# Design review: a nanobody against an Actinomycetota PRC-barrel protein

The starting design was a nanobody (VHH) modelled against loops and strands of a PRC-barrel domain-containing protein from Actinomycetota. All structures and binding effects described here came from computation, not experiment.

Target sequence: MWGRSASEVLSLPVRLHGIQLGRPVEALLDPASDRLLGFEIVCGDGARRFLPFAVARLGTDEIALDSALALIDERDVGYYRRRSRTLAEAGYEDPWIDDDGGVHEALSAA

Starting nanobody: QVQLQESGGGLVQAGGSLRLSCAASGNTRGIGFLGWYRQAPGKERELVAGIINGRLTAYADSVKGRFTISRDNAKNTVYLQMNSLKPEDTAVYYCAVDEKINLGGRDHPDYWGQGTQVTVSS

Computed backbone of the complex, before any changes:
Amino acid sequence: MWGRSASEVLSLPVRLHGIQLGRPVEALLDPASDRLLGFEIVCGDGARRFLPFAVARLGTDEIALDSALALIDERDVGYYRRRSRTLAEAGYEDPWIDDDGGVHEALSAA
Amino acid sequence: QVQLQESGGGLVQAGGSLRLSCAASGNTRGIGFLGWYRQAPGKERELVAGIINGRLTAYADSVKGRFTISRDNAKNTVYLQMNSLKPEDTAVYYCAVDEKINLGGRDHPDYWGQGTQVTVSS
Repeated sequence: MWGRSASEVLSLPVRLHGIQLGRPVEALLDPASDRLLGFEIVCGDGARRFLPFAVARLGTDEIALDSALALIDERDVGYYRRRSRTLAEAGYEDPWIDDDGGVHEALSAA
Repeated sequence: QVQLQESGGGLVQAGGSLRLSCAASGNTRGIGFLGWYRQAPGKERELVAGIINGRLTAYADSVKGRFTISRDNAKNTVYLQMNSLKPEDTAVYYCAVDEKINLGGRDHPDYWGQGTQVTVSS
């Protein structure tokens, strides 16, 4: 199963109907499965919010969502952070993210 | 249900200003996103400004620094202050909202006003 480089995905802007709401700063994983739960993003007001992967679409040039209300507000980000591990904590050398949120090493996919 | 009524449109010369208003009525307690969209003749509707959960504002690049979105919670009214207007801003402007209870599956925004015409002459 192929995917996209996590560094590429984390470089994409988060957009609602063409306007940028923020940029990802971290990928959060389910600690049991290492599947992508979503992205911690920094928004234009400087606050961090959580974008669940289930409501995001990974496009060529953006991470898109259909409703800004899908973003989990900064007051609740800690709840999700405490129940996840970050991609950095997972220890991958060259992480890739597949279409359904699986995370794997690029070499192991070969 | 939420009903939205825009007002404040009109004819203005380039460089001028207008303030659009959007009065919300009905069951407004669940509104979490309010946005202004616009549609020029022959073009697709585009989002120009939004307020998310009363805290995060965002703007299209084409209007940053010229347009300001704001909300008066006591009146359930959202405003779009449009300064330094250009002929390219000519469009029907629509107020639109999303409710928290309607997350998932459906196209958004959930509710739309009928629109107000803004015409900017050169």

Numbering is sequential along each chain and follows no antibody scheme. In the binder's framework, Tyr37 hydrogen-bonded to target His17, while Leu47 lay against target Leu16, His17 and Ile19. Phe33 of CDR1 met target Leu16 and Leu69.

In CDR2, Ile52 rested on target Ala68, Ala58 on target Ile19, and Leu56 on target Cys43, Gly44, Asp45 and Arg49. Binder Arg55 formed salt bridges with target Asp73 and Glu74, close to the like charges of target Arg49 and Arg75. In CDR3, Asp98 hydrogen-bonded to target Ser67 and, along with Leu103, touched target Leu69. Binder His108 lay on target Asp66 and Ser67.

## 1. N53G + H108Y

N53G + H108Y was predicted to be very harmful relative to the starting design. Binder Asn53 had only grazed target Leu69, while His108 had rested on target Asp66 and Ser67. The mutant could not be placed reliably. Glycine may have loosened CDR2, or the larger tyrosine may have fitted poorly.

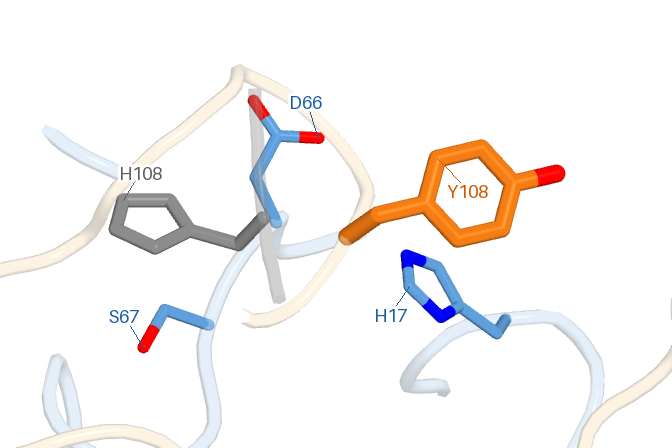
H108Y near target His17, Asp66 and Ser67, with the old side chain gray, the new one orange and target residues blue. Only one of the repeated predictions is pictured each time, with dashes for its possible hydrogen bonds; some don't hold up in repeat predictions, and the text doesn't count them.

## 2. L56R + H108Y

L56R + H108Y gave a large predicted loss against the start, with no dependable pose. Binder Leu56 had packed beside target Arg49, where another arginine might be repelled. Tyr108 was again present in the binder, however, so neither mutation could be blamed alone.

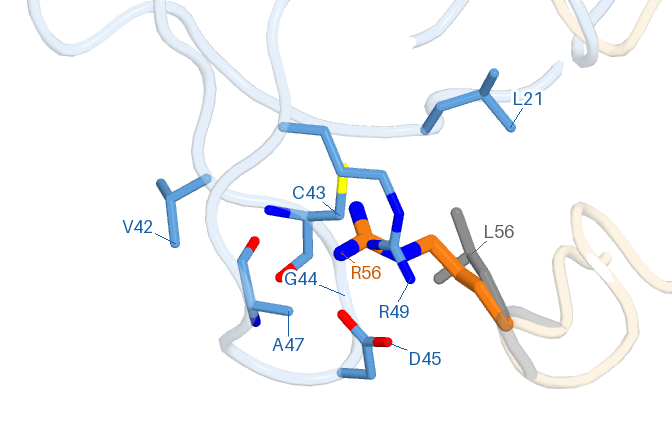
L56R overlaid on the earlier pose, near target Cys43, Gly44, Asp45 and Arg49.

## 3. D98E + G105P

D98E + G105P was predicted to be helpful, and this mutant became the current lead. Binder Glu98 kept the hydrogen bond to target Ser67 and the contact with Leu69, while adding packing on Ser67 and a hydrogen bond to the backbone of target Ala68. Its extra methylene plausibly supplied the reach.

Binder Pro105, like the glycine before it, made no lasting contact, but it may have contributed by stiffening CDR3. Elsewhere, binder Ile52 gained target Leu21, and binder Phe33 lost target Leu69.

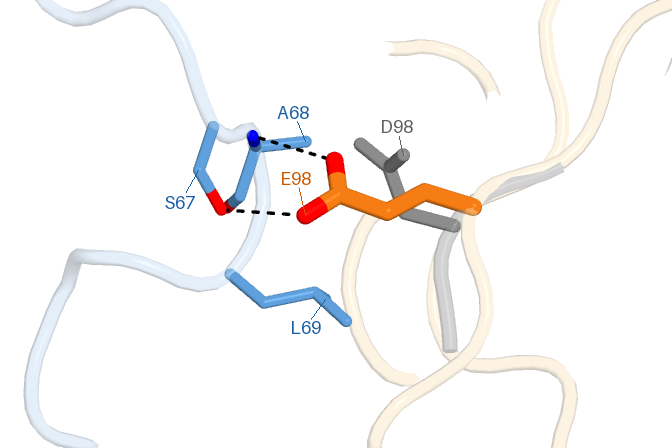
D98E beside target Ser67, Ala68 and Leu69.

## 4. G32F + Y59W

Adding G32F + Y59W to the current lead produced a large predicted loss. Binder Gly32 and Tyr59 had only skimmed target Leu69 and Ile19, respectively. No trustworthy pose emerged, and those marginal contacts did not explain the size of the loss.

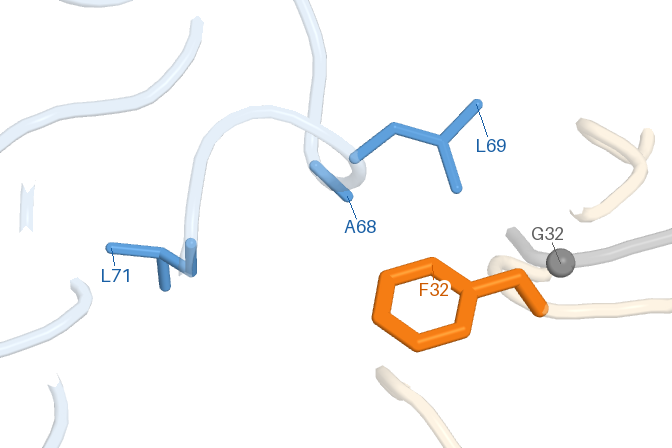
G32F beside target Ala68, Leu69 and Leu71.

## 5. G50I + I52F

G50I + I52F was predicted to be strongly harmful. Binder Ile50 added only a faint touch on target Leu21, while Phe52 kept target Ala68 but exchanged Leu21 for Leu69. Among other shifts, the hydrogen bond from binder Tyr37 to target His17 disappeared, and binder Asp107 approached the like charge of target Asp66. The added bulk may have nudged the nanobody out of position.

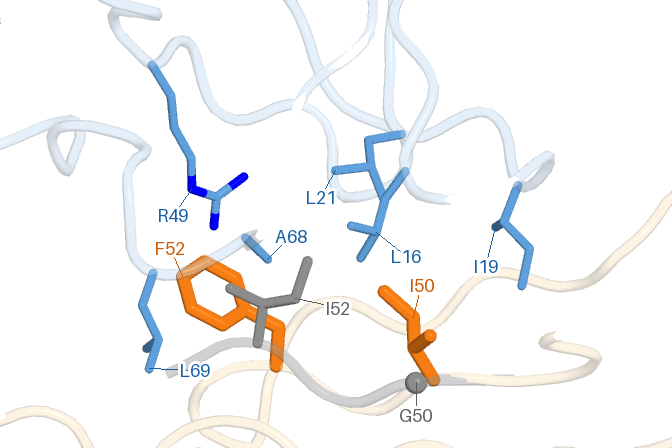
G50I + I52F among target Ile19, Leu21, Ala68 and Leu69.

## 6. G32L + Y59V

G32L + Y59V brought a predicted loss. Binder Leu32 packed on target Ala68 and Leu69, where glycine had made little contact, and Val59 remained peripheral. Binder Leu56 broadened its packing and Asp61 gained a salt bridge with target Arg15, but binder Glu98 lost target Leu69. The new contacts did not add up to a better design.

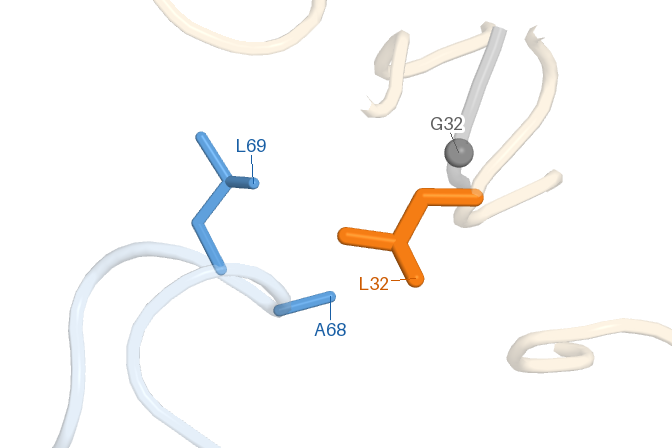
G32L beside target Ala68 and Leu69.

## 7. N53Q + L56R

A large predicted loss followed N53Q + L56R, which had no reliable placement. Binder Asn53 had been marginal, whereas Leu56 had lain on target Cys43, Asp45 and Arg49. This second loss with Arg56 suggested that a positive charge suited the site poorly, although it was never tested alone.

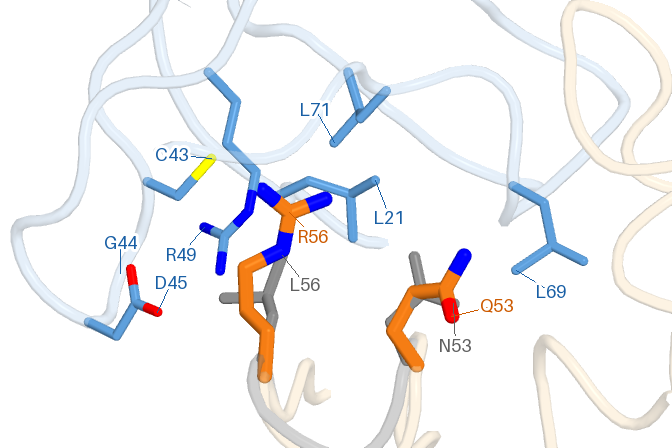
N53Q + L56R overlaid on the earlier pose, near target Cys43, Asp45, Arg49 and Leu69.

## 8. R55K + E99W

R55K + E99W was predicted to be harmful. Binder Lys55 kept the positive charge but lost the salt bridges to target Asp73 and Glu74, merely brushing Asp45 and Arg49. Binder Trp99 hardly reached target Leu69, just like the glutamate it replaced. Arginine's longer reach and broad guanidinium group probably suited the acidic pair better.

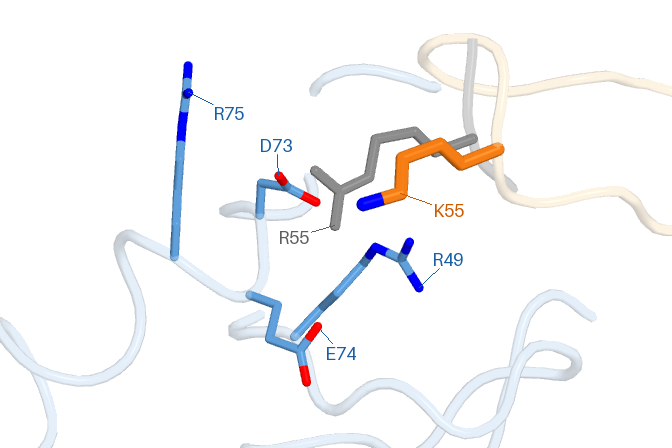
R55K among target Arg49, Asp73, Glu74 and Arg75.

## 9. L56V + E98D

For L56V + E98D, the predicted loss was large and the pose uncertain. Both binder side chains became shorter, possibly withdrawing position 56 from target Cys43 and position 98 from the backbone of target Ala68. Asp98 had been compatible with the starting pose, which cast some suspicion on the β-branched valine.

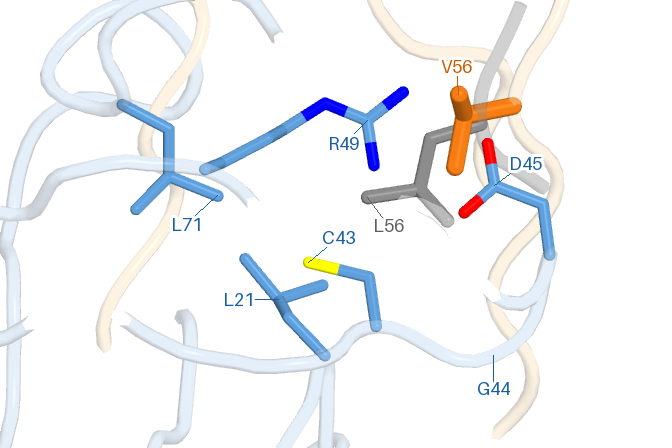
L56V overlaid on the earlier pose, near target Cys43, Gly44, Asp45 and Arg49.

## 10. A58L + E98F

A58L + E98F was predicted to be severely harmful, leaving no convincing complex. Phenylalanine could not replace the side-chain hydrogen bonding of binder Glu98 at target Ser67 and Ala68. That was a plausible cause, but the effect of binder Leu58 over target Ile19 could not be separated from it.

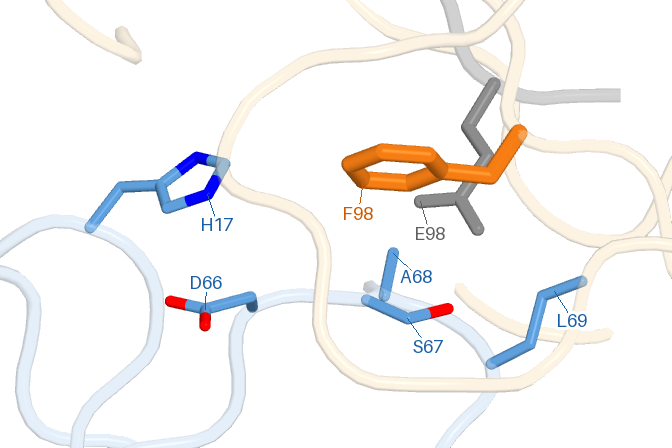
E98F near target Asp66, Ser67, Ala68 and Leu69.

## 11. I52T + Y59E

I52T + Y59E led to a large predicted loss and an unresolved pose. Binder Ile52 had covered target Leu21 and Ala68, a nonpolar surface that the smaller, polar threonine probably matched less well. Binder Glu59 also introduced a charge near target Ile19.

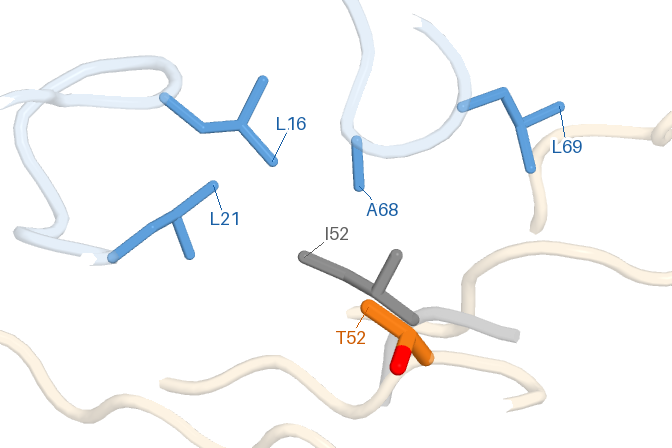
I52T among target Leu16, Leu21, Ala68 and Leu69.

## 12. L56S + A58I

L56S + A58I was predicted to be very harmful, and the mutant could not be positioned with confidence. Serine removed most of the hydrocarbon that binder Leu56 had laid against target Cys43, Asp45 and Arg49. Isoleucine enlarged binder position 58 next to target Ile19. This pair alone did not reveal which change mattered.

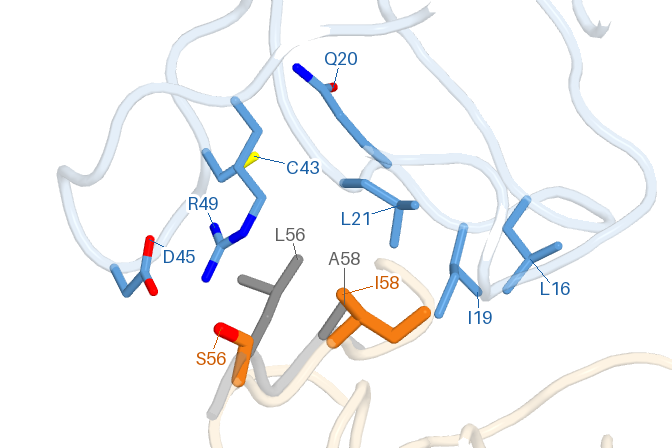
L56S + A58I overlaid on the earlier pose, near target Ile19, Leu21, Cys43 and Arg49.

## 13. F33I + L56M

F33I + L56M incurred a large predicted loss, without a settled pose. In the current lead, binder Phe33 lay on target Leu16 and Ala68, and Leu56 on the patch around target Cys43. Both replacements were hydrophobic, suggesting that shape also mattered at one or both sites.

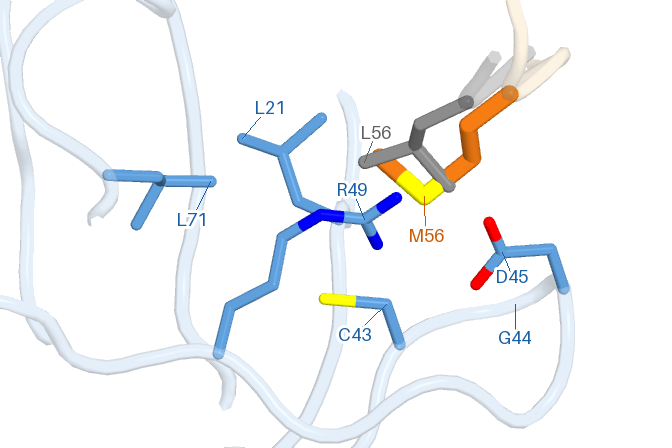
L56M near target Leu21, Cys43, Asp45 and Arg49.

## 14. G32S + H108N

G32S + H108N was predicted to be strongly harmful. Binder Ser32 only grazed target Ala68 and Leu69, and Asn108 gave up histidine's contact with target Ser67. Binder Glu98 also lost target Leu69, while binder Asp107 neared the negative target Asp66. Together, these changes suggested a poorer seat for CDR3.

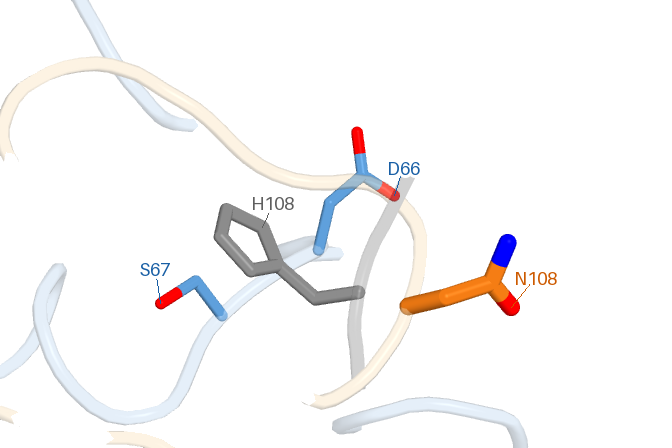
H108N beside target Asp66 and Ser67.

## 15. E99V + K100P

E99V + K100P was predicted to be harmless but offered no clear gain, so it was not carried forward. Binder position 99 still skimmed target Leu69, and Pro100 packed against that residue as Lys100 had. The two charges appeared dispensable, at least when removed together.

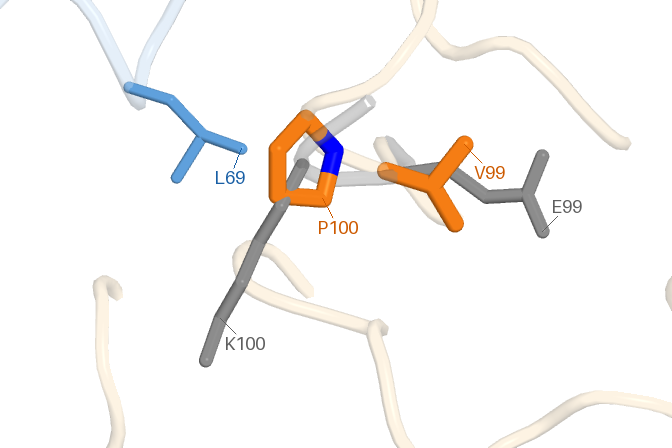
E99V + K100P beside target Leu69.

## 16. G50L + R55F

G50L + R55F resulted in a large predicted loss. Binder Leu50 gained packing on target Ile19 and Leu21, but Phe55 forfeited the salt bridges to target Asp73 and Glu74. The hydrogen bonds from binder Tyr37 to target His17 and from binder Glu98 to target Ala68 also vanished. Both mutants that enlarged Gly50 thus lost the His17 bond, hinting that bulk there displaced the framework.

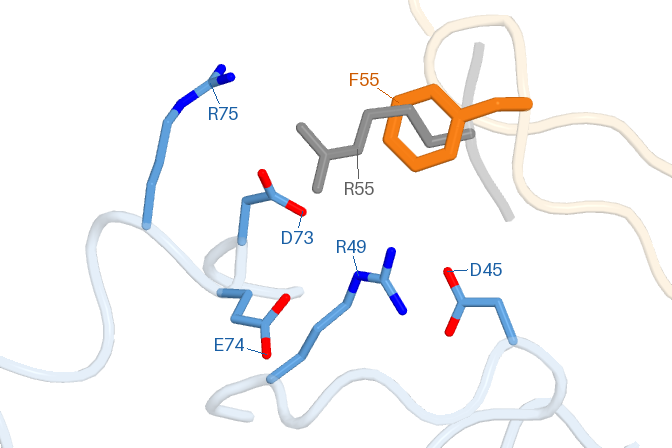
R55F among target Asp45, Arg49, Asp73, Glu74 and Arg75.

## 17. F33Q + E98L

F33Q + E98L was predicted to be highly harmful and yielded no credible pose. Binder position 33 became polar where it had faced the nonpolar target Leu16 and Ala68. Binder position 98 became nonpolar where it had hydrogen-bonded to target Ser67 and Ala68. Either mismatch could have been responsible.

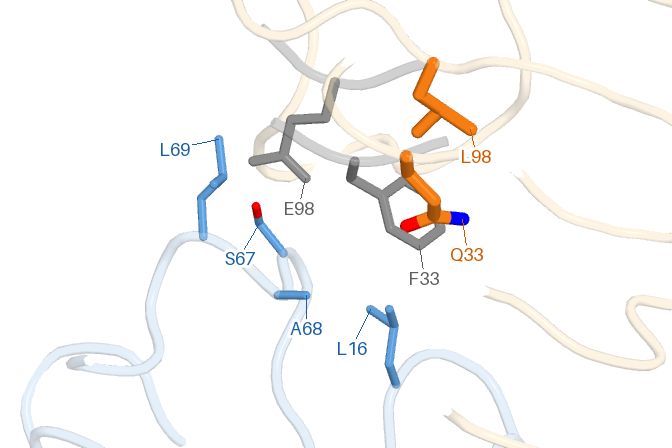
F33Q + E98L near target Leu16, Ser67, Ala68 and Leu69.

## 18. F33N + N53Y

With F33N + N53Y came a large predicted loss and an uncertain placement. The binder lost its aromatic ring over target Leu16 and Ala68 and gained one at a site that had scarcely reached target Leu69. Every mutant replacing Phe33 had fared badly, though always with a second mutation.

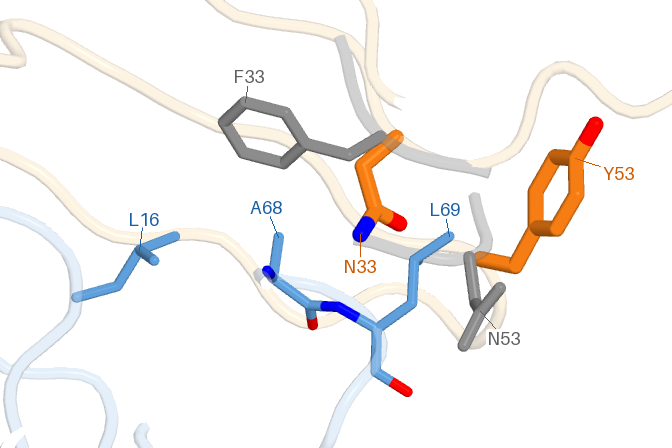
F33N + N53Y overlaid on the earlier pose, near target Leu16, Ala68 and Leu69.

## 19. L56F + A58I

L56F + A58I gave a predicted gain and became the current lead. Binder Phe56 retained target Cys43, Asp45 and Arg49 and added Leu21 and Gly44. Binder Ile58 kept target Ile19 and also reached Leu21. Elsewhere, binder Ala60 settled onto target Ile19, while binder Phe33 lost target Leu16.

The two larger side chains probably covered the hydrophobic strand more fully. A58I had also appeared in mutant 12 beside Ser56, so phenylalanine was clearly preferred to serine in that setting. The contribution of Ile58 itself remained unknown.

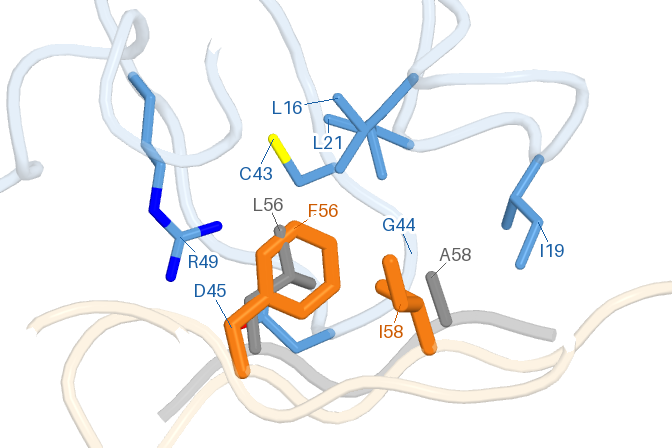
L56F + A58I among target Ile19, Leu21, Cys43, Gly44, Asp45 and Arg49.

## The resulting design and what the target wants

The best design overall was mutant 19, carrying L56F + A58I + D98E + G105P. It represented a large predicted gain over the start, and its interface was modelled with confidence.

Final nanobody: QVQLQESGGGLVQAGGSLRLSCAASGNTRGIGFLGWYRQAPGKERELVAGIINGRFTIYADSVKGRFTISRDNAKNTVYLQMNSLKPEDTAVYYCAVEEKINLGPRDHPDYWGQGTQVTVSS

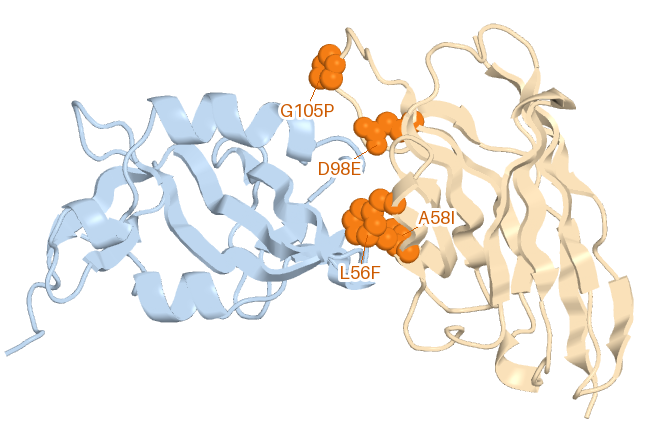
The whole final complex, with the target pale blue, the binder pale orange and the side chains that differ from the start as orange spheres.

The predictions favored hydrophobic coverage of target Ile19, Leu21 and the patch around Cys43, supplied by binder Ile52, an aromatic Phe56 and an aliphatic Ile58. Framework Leu47 and Ala60 extended that coverage, and binder Phe33 rested on target Ala68.

They also favored well-placed polar groups around this surface: binder Glu98 for target Ser67 and the Ala68 backbone, binder Arg55 for target Asp73, and binder Tyr37 for target His17. Binder His108 was best left against target Ser67, whereas binder positions 99, 100 and 105 tolerated change.

The predictions argued against bulk at binder Gly32 or Gly50, small or positive residues at 56, nonpolar residues at 98, and the tested replacements of Phe33, Ile52 and Arg55. Because mutations came in pairs, these preferences remain inferences. Overall, added packing was favored when it left the interface's hydrogen bonds intact.